Researcher: What is the target, and where does the binder sit on it?

Modeller: It is a PemK/MazF family toxin from a type II toxin-antitoxin system of Sutterellaceae. The site spans strands, helices and loops, with a hydrophobic patch beside a polar area rich in arginine.

Researcher: The binder is a helical minibinder of 93 residues.

Target sequence: MSRDLREGDIIFVDFDPAFGQEQAGKRPALVLSTFPFNRRSNKVIVAAISQGACFSRDQGMTVSLIGAGTQTQGVVICDQIRTIDVVARKAFYIETVPDFILETVLGKLVTIIGIEPE

Starting binder sequence: SMEKKYLKLNKKLAALALKQMRKALAEAKEESKGDKKKLKALEKLEKRLEKQEKKFEKGKKSDDLDDLADLHEEISDERDRIMAQADAIAAAN

Structure prediction before any mutation:
């Protein structure tokens, strides 16, 4: 799984049991980590995608998937970043976002952590 | 190198998760001002956050990317738990 995942991929993952019951089952997340990182282990870095009402604590840190042409609908929450084990969480690939979505998400992430892309 | 960049990234993401927890607890405490039961419950969450902060201070010294990725995964899981619990405490009647 993670050996094939690339930045911009949307996956469905089982979230940690600490999450509420209203979100039972797999939820979407956007892969942010690049192929060299993904292929070395079962770990990837993702941003959560919300499909309900906006739950971001900072509205400036969201990117809507409206107009992206994706089957997945919702809002990428750019400051809800997690490292996950995709095998343990039984993740599966759904689709890949267009480049402009990924570029926007990464741009917002850089503003909060200050890491320049290469 | 990829390893050097992701080592730095995982450290920064773990630090961000700690900052998010601290901010959420501060907000929940303000919302719970005057409620002794809520404030006591929030203090228990703050002790769990302090444990994560100590874990980060110890783990951030590692030069092993797998160690830092594990650290970020663990801290981000605890962030999600603490933030959800803080919100629930503050919202209780």
């Amino acid at each position: 799984m993670s050996r094939d995942l690339r930045e911009g991929d949307i996956i469905f993952v089982d979230f940690d049991p600490a999450f509420g019951q209203e979100q039972a089952g797999k939820r979407p997340a956007l892969v942010l980590s690049t192929f060299p990182f993904n292929r070395r282990s079962n770990k990837v870095i993702v941003a959560a995608i919300s499909q309900g009402a906006c739950f971001s604590r900072d509205q400036g840190m969201t990117v809507s998937l409206i107009g992206a042409g994706t089957q997945t609908q919702g809002v990428v929450i750019c400051d809800q970043i997690r490292t996950i084990d995709v095998v343990a969480r039984k993740a599966f690939y759904i689709e890949t976002v267009p480049d402009f979505i990924l570029e926007t998400v990464l741009g917002k992430l850089v503003t909060i952590i200050g890491i320049e892309p290469e | 190198s990829m390893e050097k960049k992701y080592l730095k990234l995982n450290k920064k993401l773990a630090a961000l998760a700690l900052k998010q927890m601290r901010k959420a607890l501060a907000e929940a405490k303000e919302e719970s001002k005057g409620d002794k039961k809520k404030l006591k419950a929030l203090e228990k969450l703050e002790k769990r956050l302090e444990k994560q902060e100590k874990k980060f201070e110890k783990g951030k010294k590692s030069d092993d990317l797998d160690d830092l990725a594990d650290l970020h995964e663990e801290i981000s899981d605890e962030r999600d738990r603490i933030m959800a619990q803080a919100d629930a405490i503050a919202a209780a009647n």

Modeller: All structures and outcomes here come from computation, not experiment. The binder meets the target with helices 1 and 3. Each design is built on and compared with the best so far, called the reference, which is initially the starting binder.

Researcher: Does L to E at position 9 weaken or strengthen the predicted grip?

Modeller: It weakens the predicted grip greatly. Binder L9, in helix 1, rests against target I115, and with glutamate there is no reliable bound arrangement. A charge is probably costly beside that hydrophobic side chain.

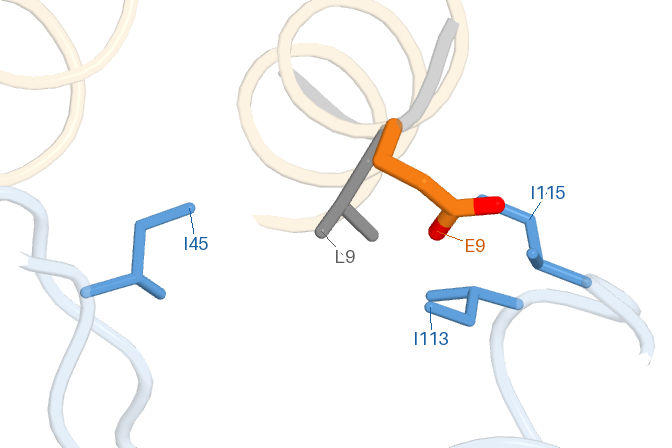
L to E at position 9, overlaid on the reference pose, with the old side chain gray, the new one orange and target I45, I113 and I115 blue. The close-ups each come from a single predicted structure, whose polar contacts are dashed; some don't hold up in repeat predictions, and the text doesn't count them.

Researcher: Is modelled binding diminished with L to T at position 65?

Modeller: Yes, modelled binding is sharply diminished. Binder L65, in helix 3, lies against target F37 and R40. The new design cannot be placed with confidence, perhaps because threonine is too short and polar to cover the aromatic ring.

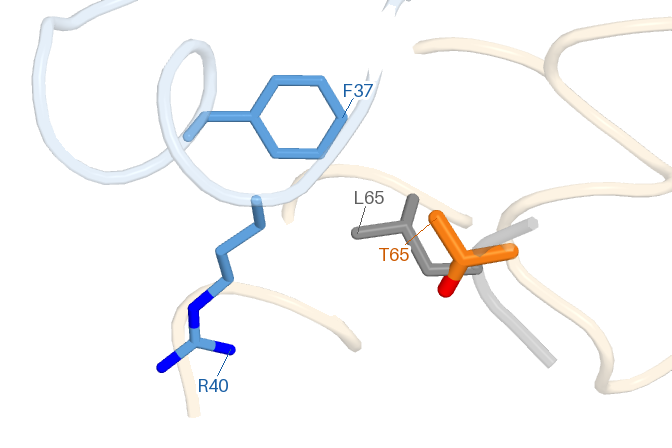
L to T at position 65, with target F37 and R40.

Researcher: What happens to predicted affinity with E to T at position 73?

Modeller: Predicted affinity falls steeply. In helix 3, binder E73 forms salt bridges with target K43 and R89, touches T83 and I84, and hydrogen-bonds to the backbone of D85. Threonine has neither the charge nor the reach, which may be why the binder's placement becomes uncertain.

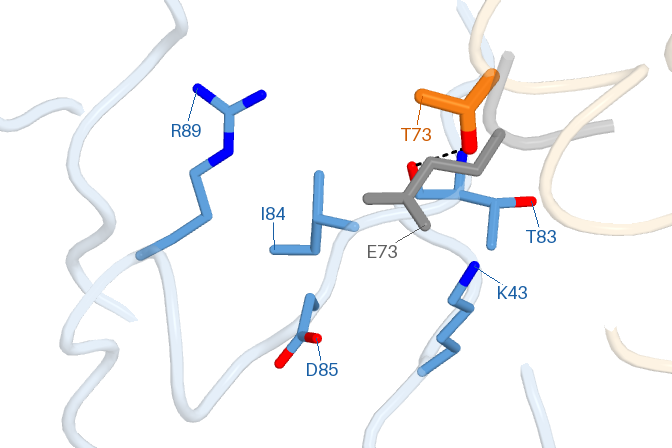
E to T at position 73, with target K43, T83, I84, D85 and R89.

Researcher: Would L to M at position 13 with D to Y at position 77 improve on the reference?

Modeller: No, a large setback is predicted. Binder L13 nestles among target I45, I81 and I113, while binder D77 pairs with target R82 and R89. Methionine changes the hydrophobic shape, and tyrosine replaces charge with bulk. No dependable complex emerges, and either substitution could be responsible.

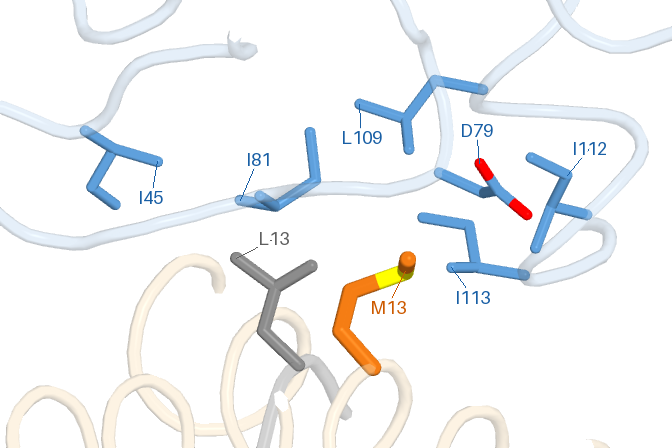
L to M at position 13, with target residues including I45, I81 and I113.

Researcher: Is affinity expected to gain from E to Q at position 73, D to E at position 80 and M to Q at position 83?

Modeller: No, expected affinity is much reduced, and the docking is unresolved. Along helix 3, binder E73 loses its charge, binder D80, which pairs with target R82, grows longer, and binder M83, which leans on target R57, turns polar. Their effects cannot be separated.

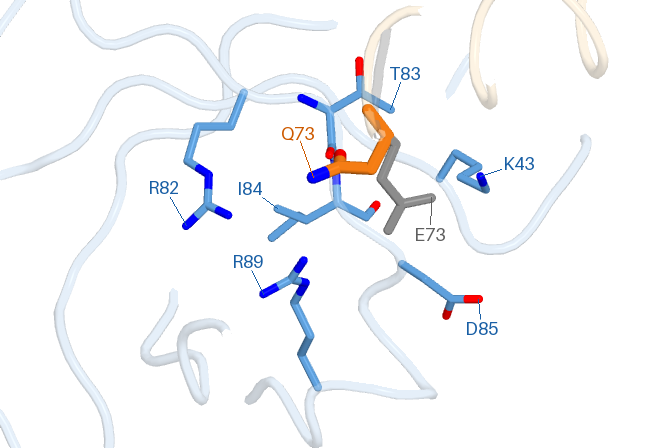
E to Q at position 73, overlaid on the reference pose, with target residues including K43, D85 and R89.

Researcher: Does D to W at position 87 weaken or strengthen the modelled grip?

Modeller: Neither, the modelled grip is essentially unchanged. Binder D87, in helix 3, forms a salt bridge with target R57, and tryptophan lies against that arginine instead. Binder E27 and M83 also lose their contacts with it. Aromatic packing may offset those losses. The starting binder remains the reference.

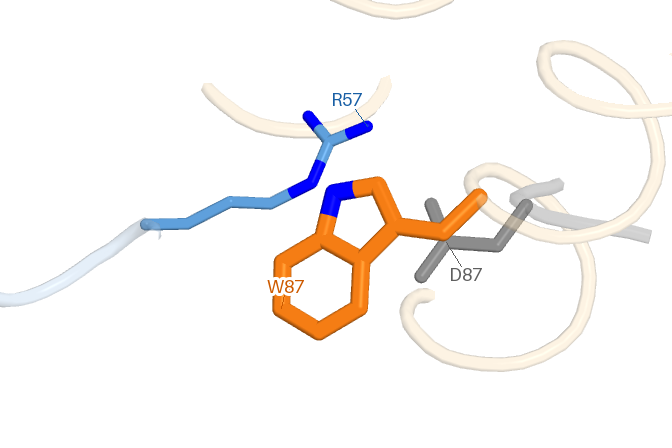
D to W at position 87, with target R57.

Researcher: Is predicted binding diminished with K to A at position 19 and R to M at position 79?

Modeller: No, predicted binding is enhanced, and this design becomes the reference. Binder position 19 has no steady target contact before or after. Binder R79 hydrogen-bonds to the backbone of target I81 but sits near the positive target R82. Methionine gives up that bond and packs against the arginine, possibly easing repulsion, though neither substitution is tested alone. Elsewhere, binder S76 gains a hydrogen bond to the backbone of target T83, binder N10 loses its bond to that threonine, and binder E73 leaves target I84 and R89 and nears the like-charged D85.

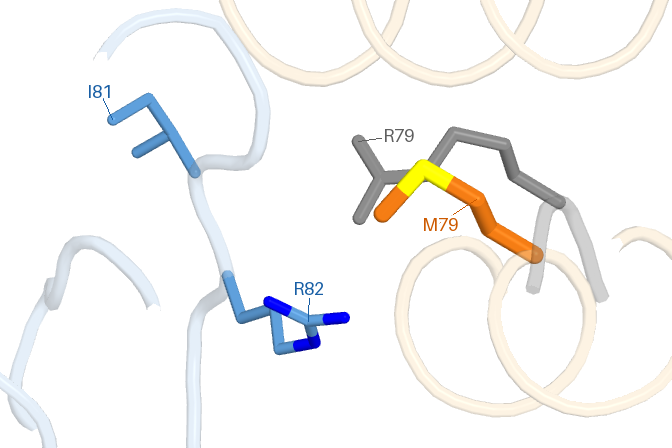
R to M at position 79, with target I81 and R82.

Researcher: What happens to computed affinity with K to E at position 23 and E to H at position 27?

Modeller: Computed affinity drops a long way. In helix 1, binder K23 grazes target R57 and D58, and binder E27 forms a salt bridge with target R57. Both replacements only brush that arginine. The lost bridge might matter, but it also disappears in the tryptophan design without a net cost, so the contacts do not fully explain the drop.

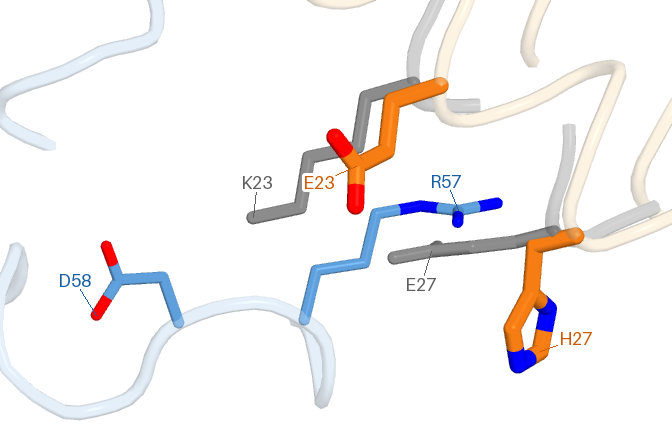
K to E at position 23 and E to H at position 27, with target R57 and D58.

Researcher: Would L to F at position 9 with D to N at position 77 improve on the reference?

Modeller: No, it is predicted to be a lateral change, so neither is kept. Binder L9 touches target I115, and phenylalanine also reaches target I45, L109, I113, E116 and P117. At binder position 77, a salt bridge with target R89 becomes a hydrogen bond, and binder E73 loses its bond to the backbone of target D85. Broader packing may be cancelling weaker polar contacts.

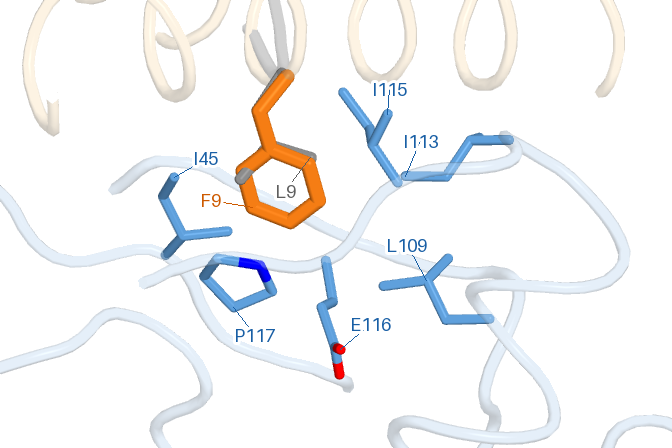
L to F at position 9, with target I45, L109, I113, I115, E116 and P117.

Researcher: Is there a predicted affinity gain from K to A at position 5, D to S at position 64 and D to E at position 80?

Modeller: No, predicted affinity is far lower, with no trustworthy pose. Binder K5 only skims target E118, and binder D64, in a loop, has no steady contact. Binder D80 packs and pairs with target R82, so lengthening it is a plausible cause, but that substitution never appears alone.

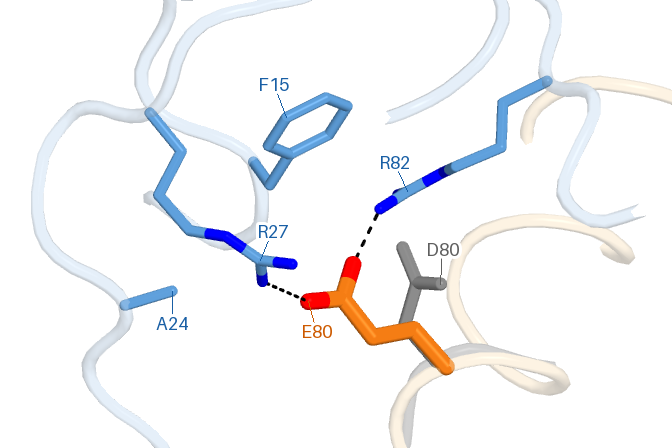
D to E at position 80, with target F15, A24, R27 and R82.

Researcher: Do A to R at position 69, E to K at position 73 and D to G at position 77 weaken or strengthen the computed grip?

Modeller: They weaken the computed grip severely, leaving the binding mode undefined. Binder A69 lightly touches target F37, K43 and T83, while binder E73 and D77 pair with target K43 and R89, respectively. The substitutions remove those acids and bring positive charges toward a positive surface, probably causing repulsion. Glycine may also loosen helix 3.

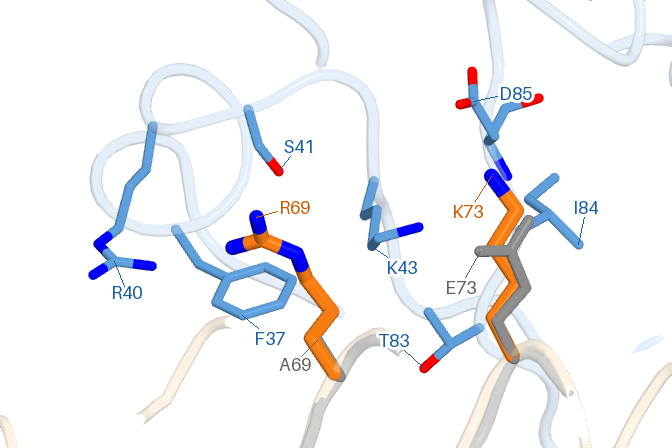
E to K at position 73 and A to R at position 69, overlaid on the reference pose, with target residues including F37, K43, T83 and D85.

Researcher: Is expected binding diminished with M to F at position 83?

Modeller: Yes, expected binding is greatly diminished. In this reference, binder M83 makes only glancing contact with target R57 and Q80, and with phenylalanine the binder finds no convincing position. A rigid ring may fit poorly in these particular surroundings, but such light contacts explain little.

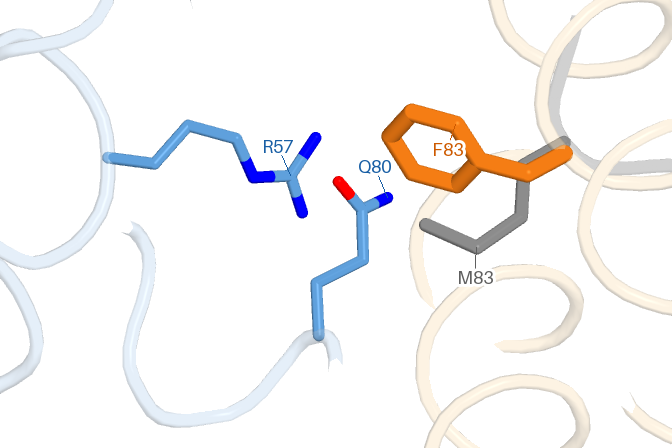
M to F at position 83, with target R57 and Q80.

Researcher: What happens to modelled affinity with D to E at position 70, S to M at position 76 and M to F at position 79?

Modeller: Modelled affinity falls heavily, and the complex is uncertain. Binder D70 pairs with target K43, binder S76 and M79 lie against target R82, and the serine also bonds to the backbone of target T83. Every replacement is larger, so crowding is plausible, as is loss of the serine's bond.

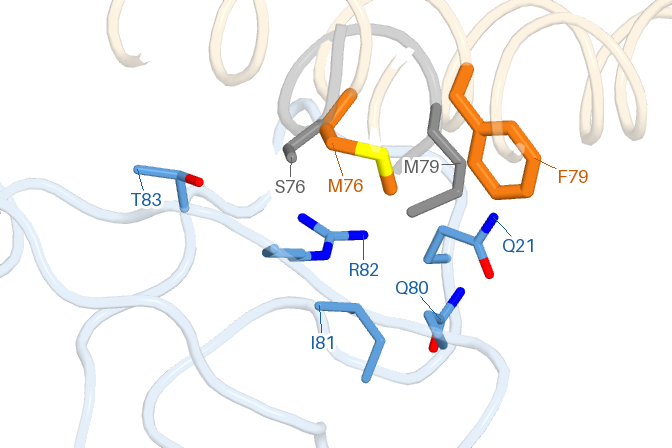
S to M at position 76 and M to F at position 79, with target Q21, Q80, I81, R82 and T83.

Researcher: Would Y to I at position 6 with E to N at position 27 improve on the reference?

Modeller: No, the prediction is a major setback, without a settled pose. Binder Y6, in helix 1, fits against target S33, F37 and I45 and hydrogen-bonds to T34. Isoleucine lacks both ring and hydroxyl, while asparagine lacks the charge that pairs binder E27 with target R57. The tyrosine seems the greater loss, but it is not isolated.

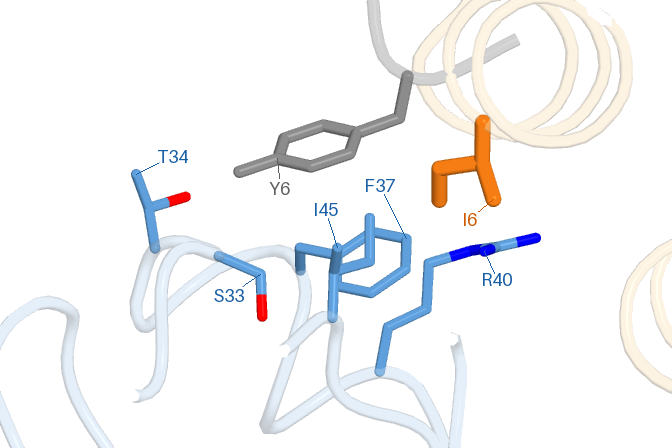
Y to I at position 6, with target S33, T34, F37, R40 and I45.

Researcher: Is N to L at position 10 predicted to be a gain-of-affinity substitution?

Modeller: Yes, predicted affinity improves, and this becomes the reference. Binder N10, in helix 1, scarcely reaches target F37, I45 and T83, whereas leucine settles against I45. A nonpolar side chain of similar size probably suits this hydrophobic patch better. Binder E73 also no longer sits close to the negative target D85.

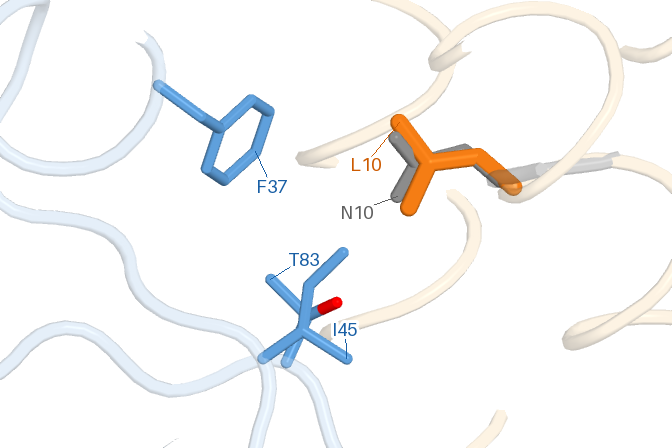
N to L at position 10, with target F37, I45 and T83.

Researcher: Do L to A at position 49, M to R at position 79 and M to F at position 83 weaken or strengthen the predicted grip?

Modeller: They strengthen the predicted grip, and all are kept. Binder position 49, in helix 2, has no steady target contact either way. Binder M79 by now only grazes target I81, while the restored arginine bonds to that residue's backbone and lies against target Q80. Binder F83 rests on target R57, as the methionine does in the reference. Binder D80 gains a hydrogen bond to target Q80 but loses its packing on R82, and binder Q20 loses its packing on target D79. Phenylalanine alone fares badly in an earlier reference, so its effect apparently depends on binder position 10, 49 or 79.

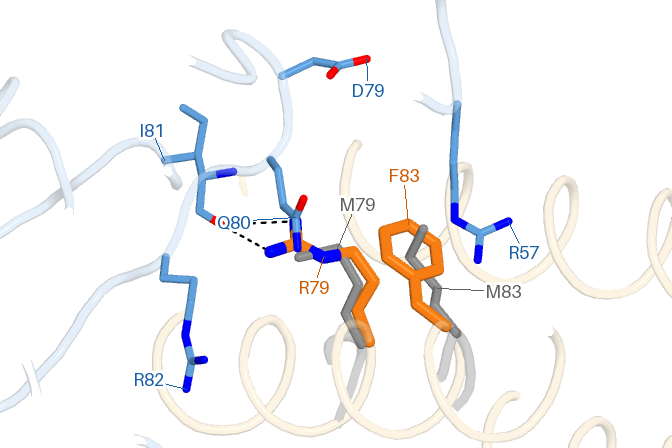
M to R at position 79 and M to F at position 83, with target R57, D79, Q80, I81 and R82.

Researcher: Which design is best overall?

Modeller: That last one, which has a confidently modelled interface and is predicted to bind far better than the start. It carries N to L at position 10, K to A at position 19, L to A at position 49 and M to F at position 83, with position 79 back to arginine.

Final sequence: SMEKKYLKLLKKLAALALAQMRKALAEAKEESKGDKKKLKALEKLEKRAEKQEKKFEKGKKSDDLDDLADLHEEISDERDRIFAQADAIAAAN

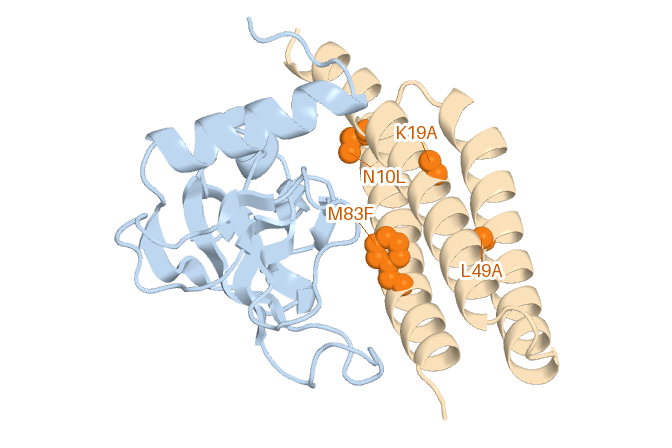
The whole final complex, with the target pale blue, the binder pale orange and side chains that differ from the start as orange spheres.

Researcher: What does this target want from a binder?

Modeller: The predictions favor hydrophobic cover over target F37, I45, I81 and I113, supplied by binder Y6, L10, L13 and L65, along with a nonpolar residue at binder position 9. Beside that patch, they favor acids at binder positions 70, 73, 77 and 80, facing target K43, R82 and R89, although asparagine at binder position 77 is tolerated in one combination. Single substitutions support binder L9, L10, L65 and E73, while the rest is inferred from contacts and combined changes.

Binder position 87 accepts aspartate or tryptophan, and the choice between arginine and methionine at 79, or methionine and phenylalanine at 83, appears to depend on the rest of the sequence. The predictions argue against putting charged or small polar residues on the hydrophobic patch, removing or reversing the charge of binder E73 and, less certainly, adding bulk around binder S76 and D80.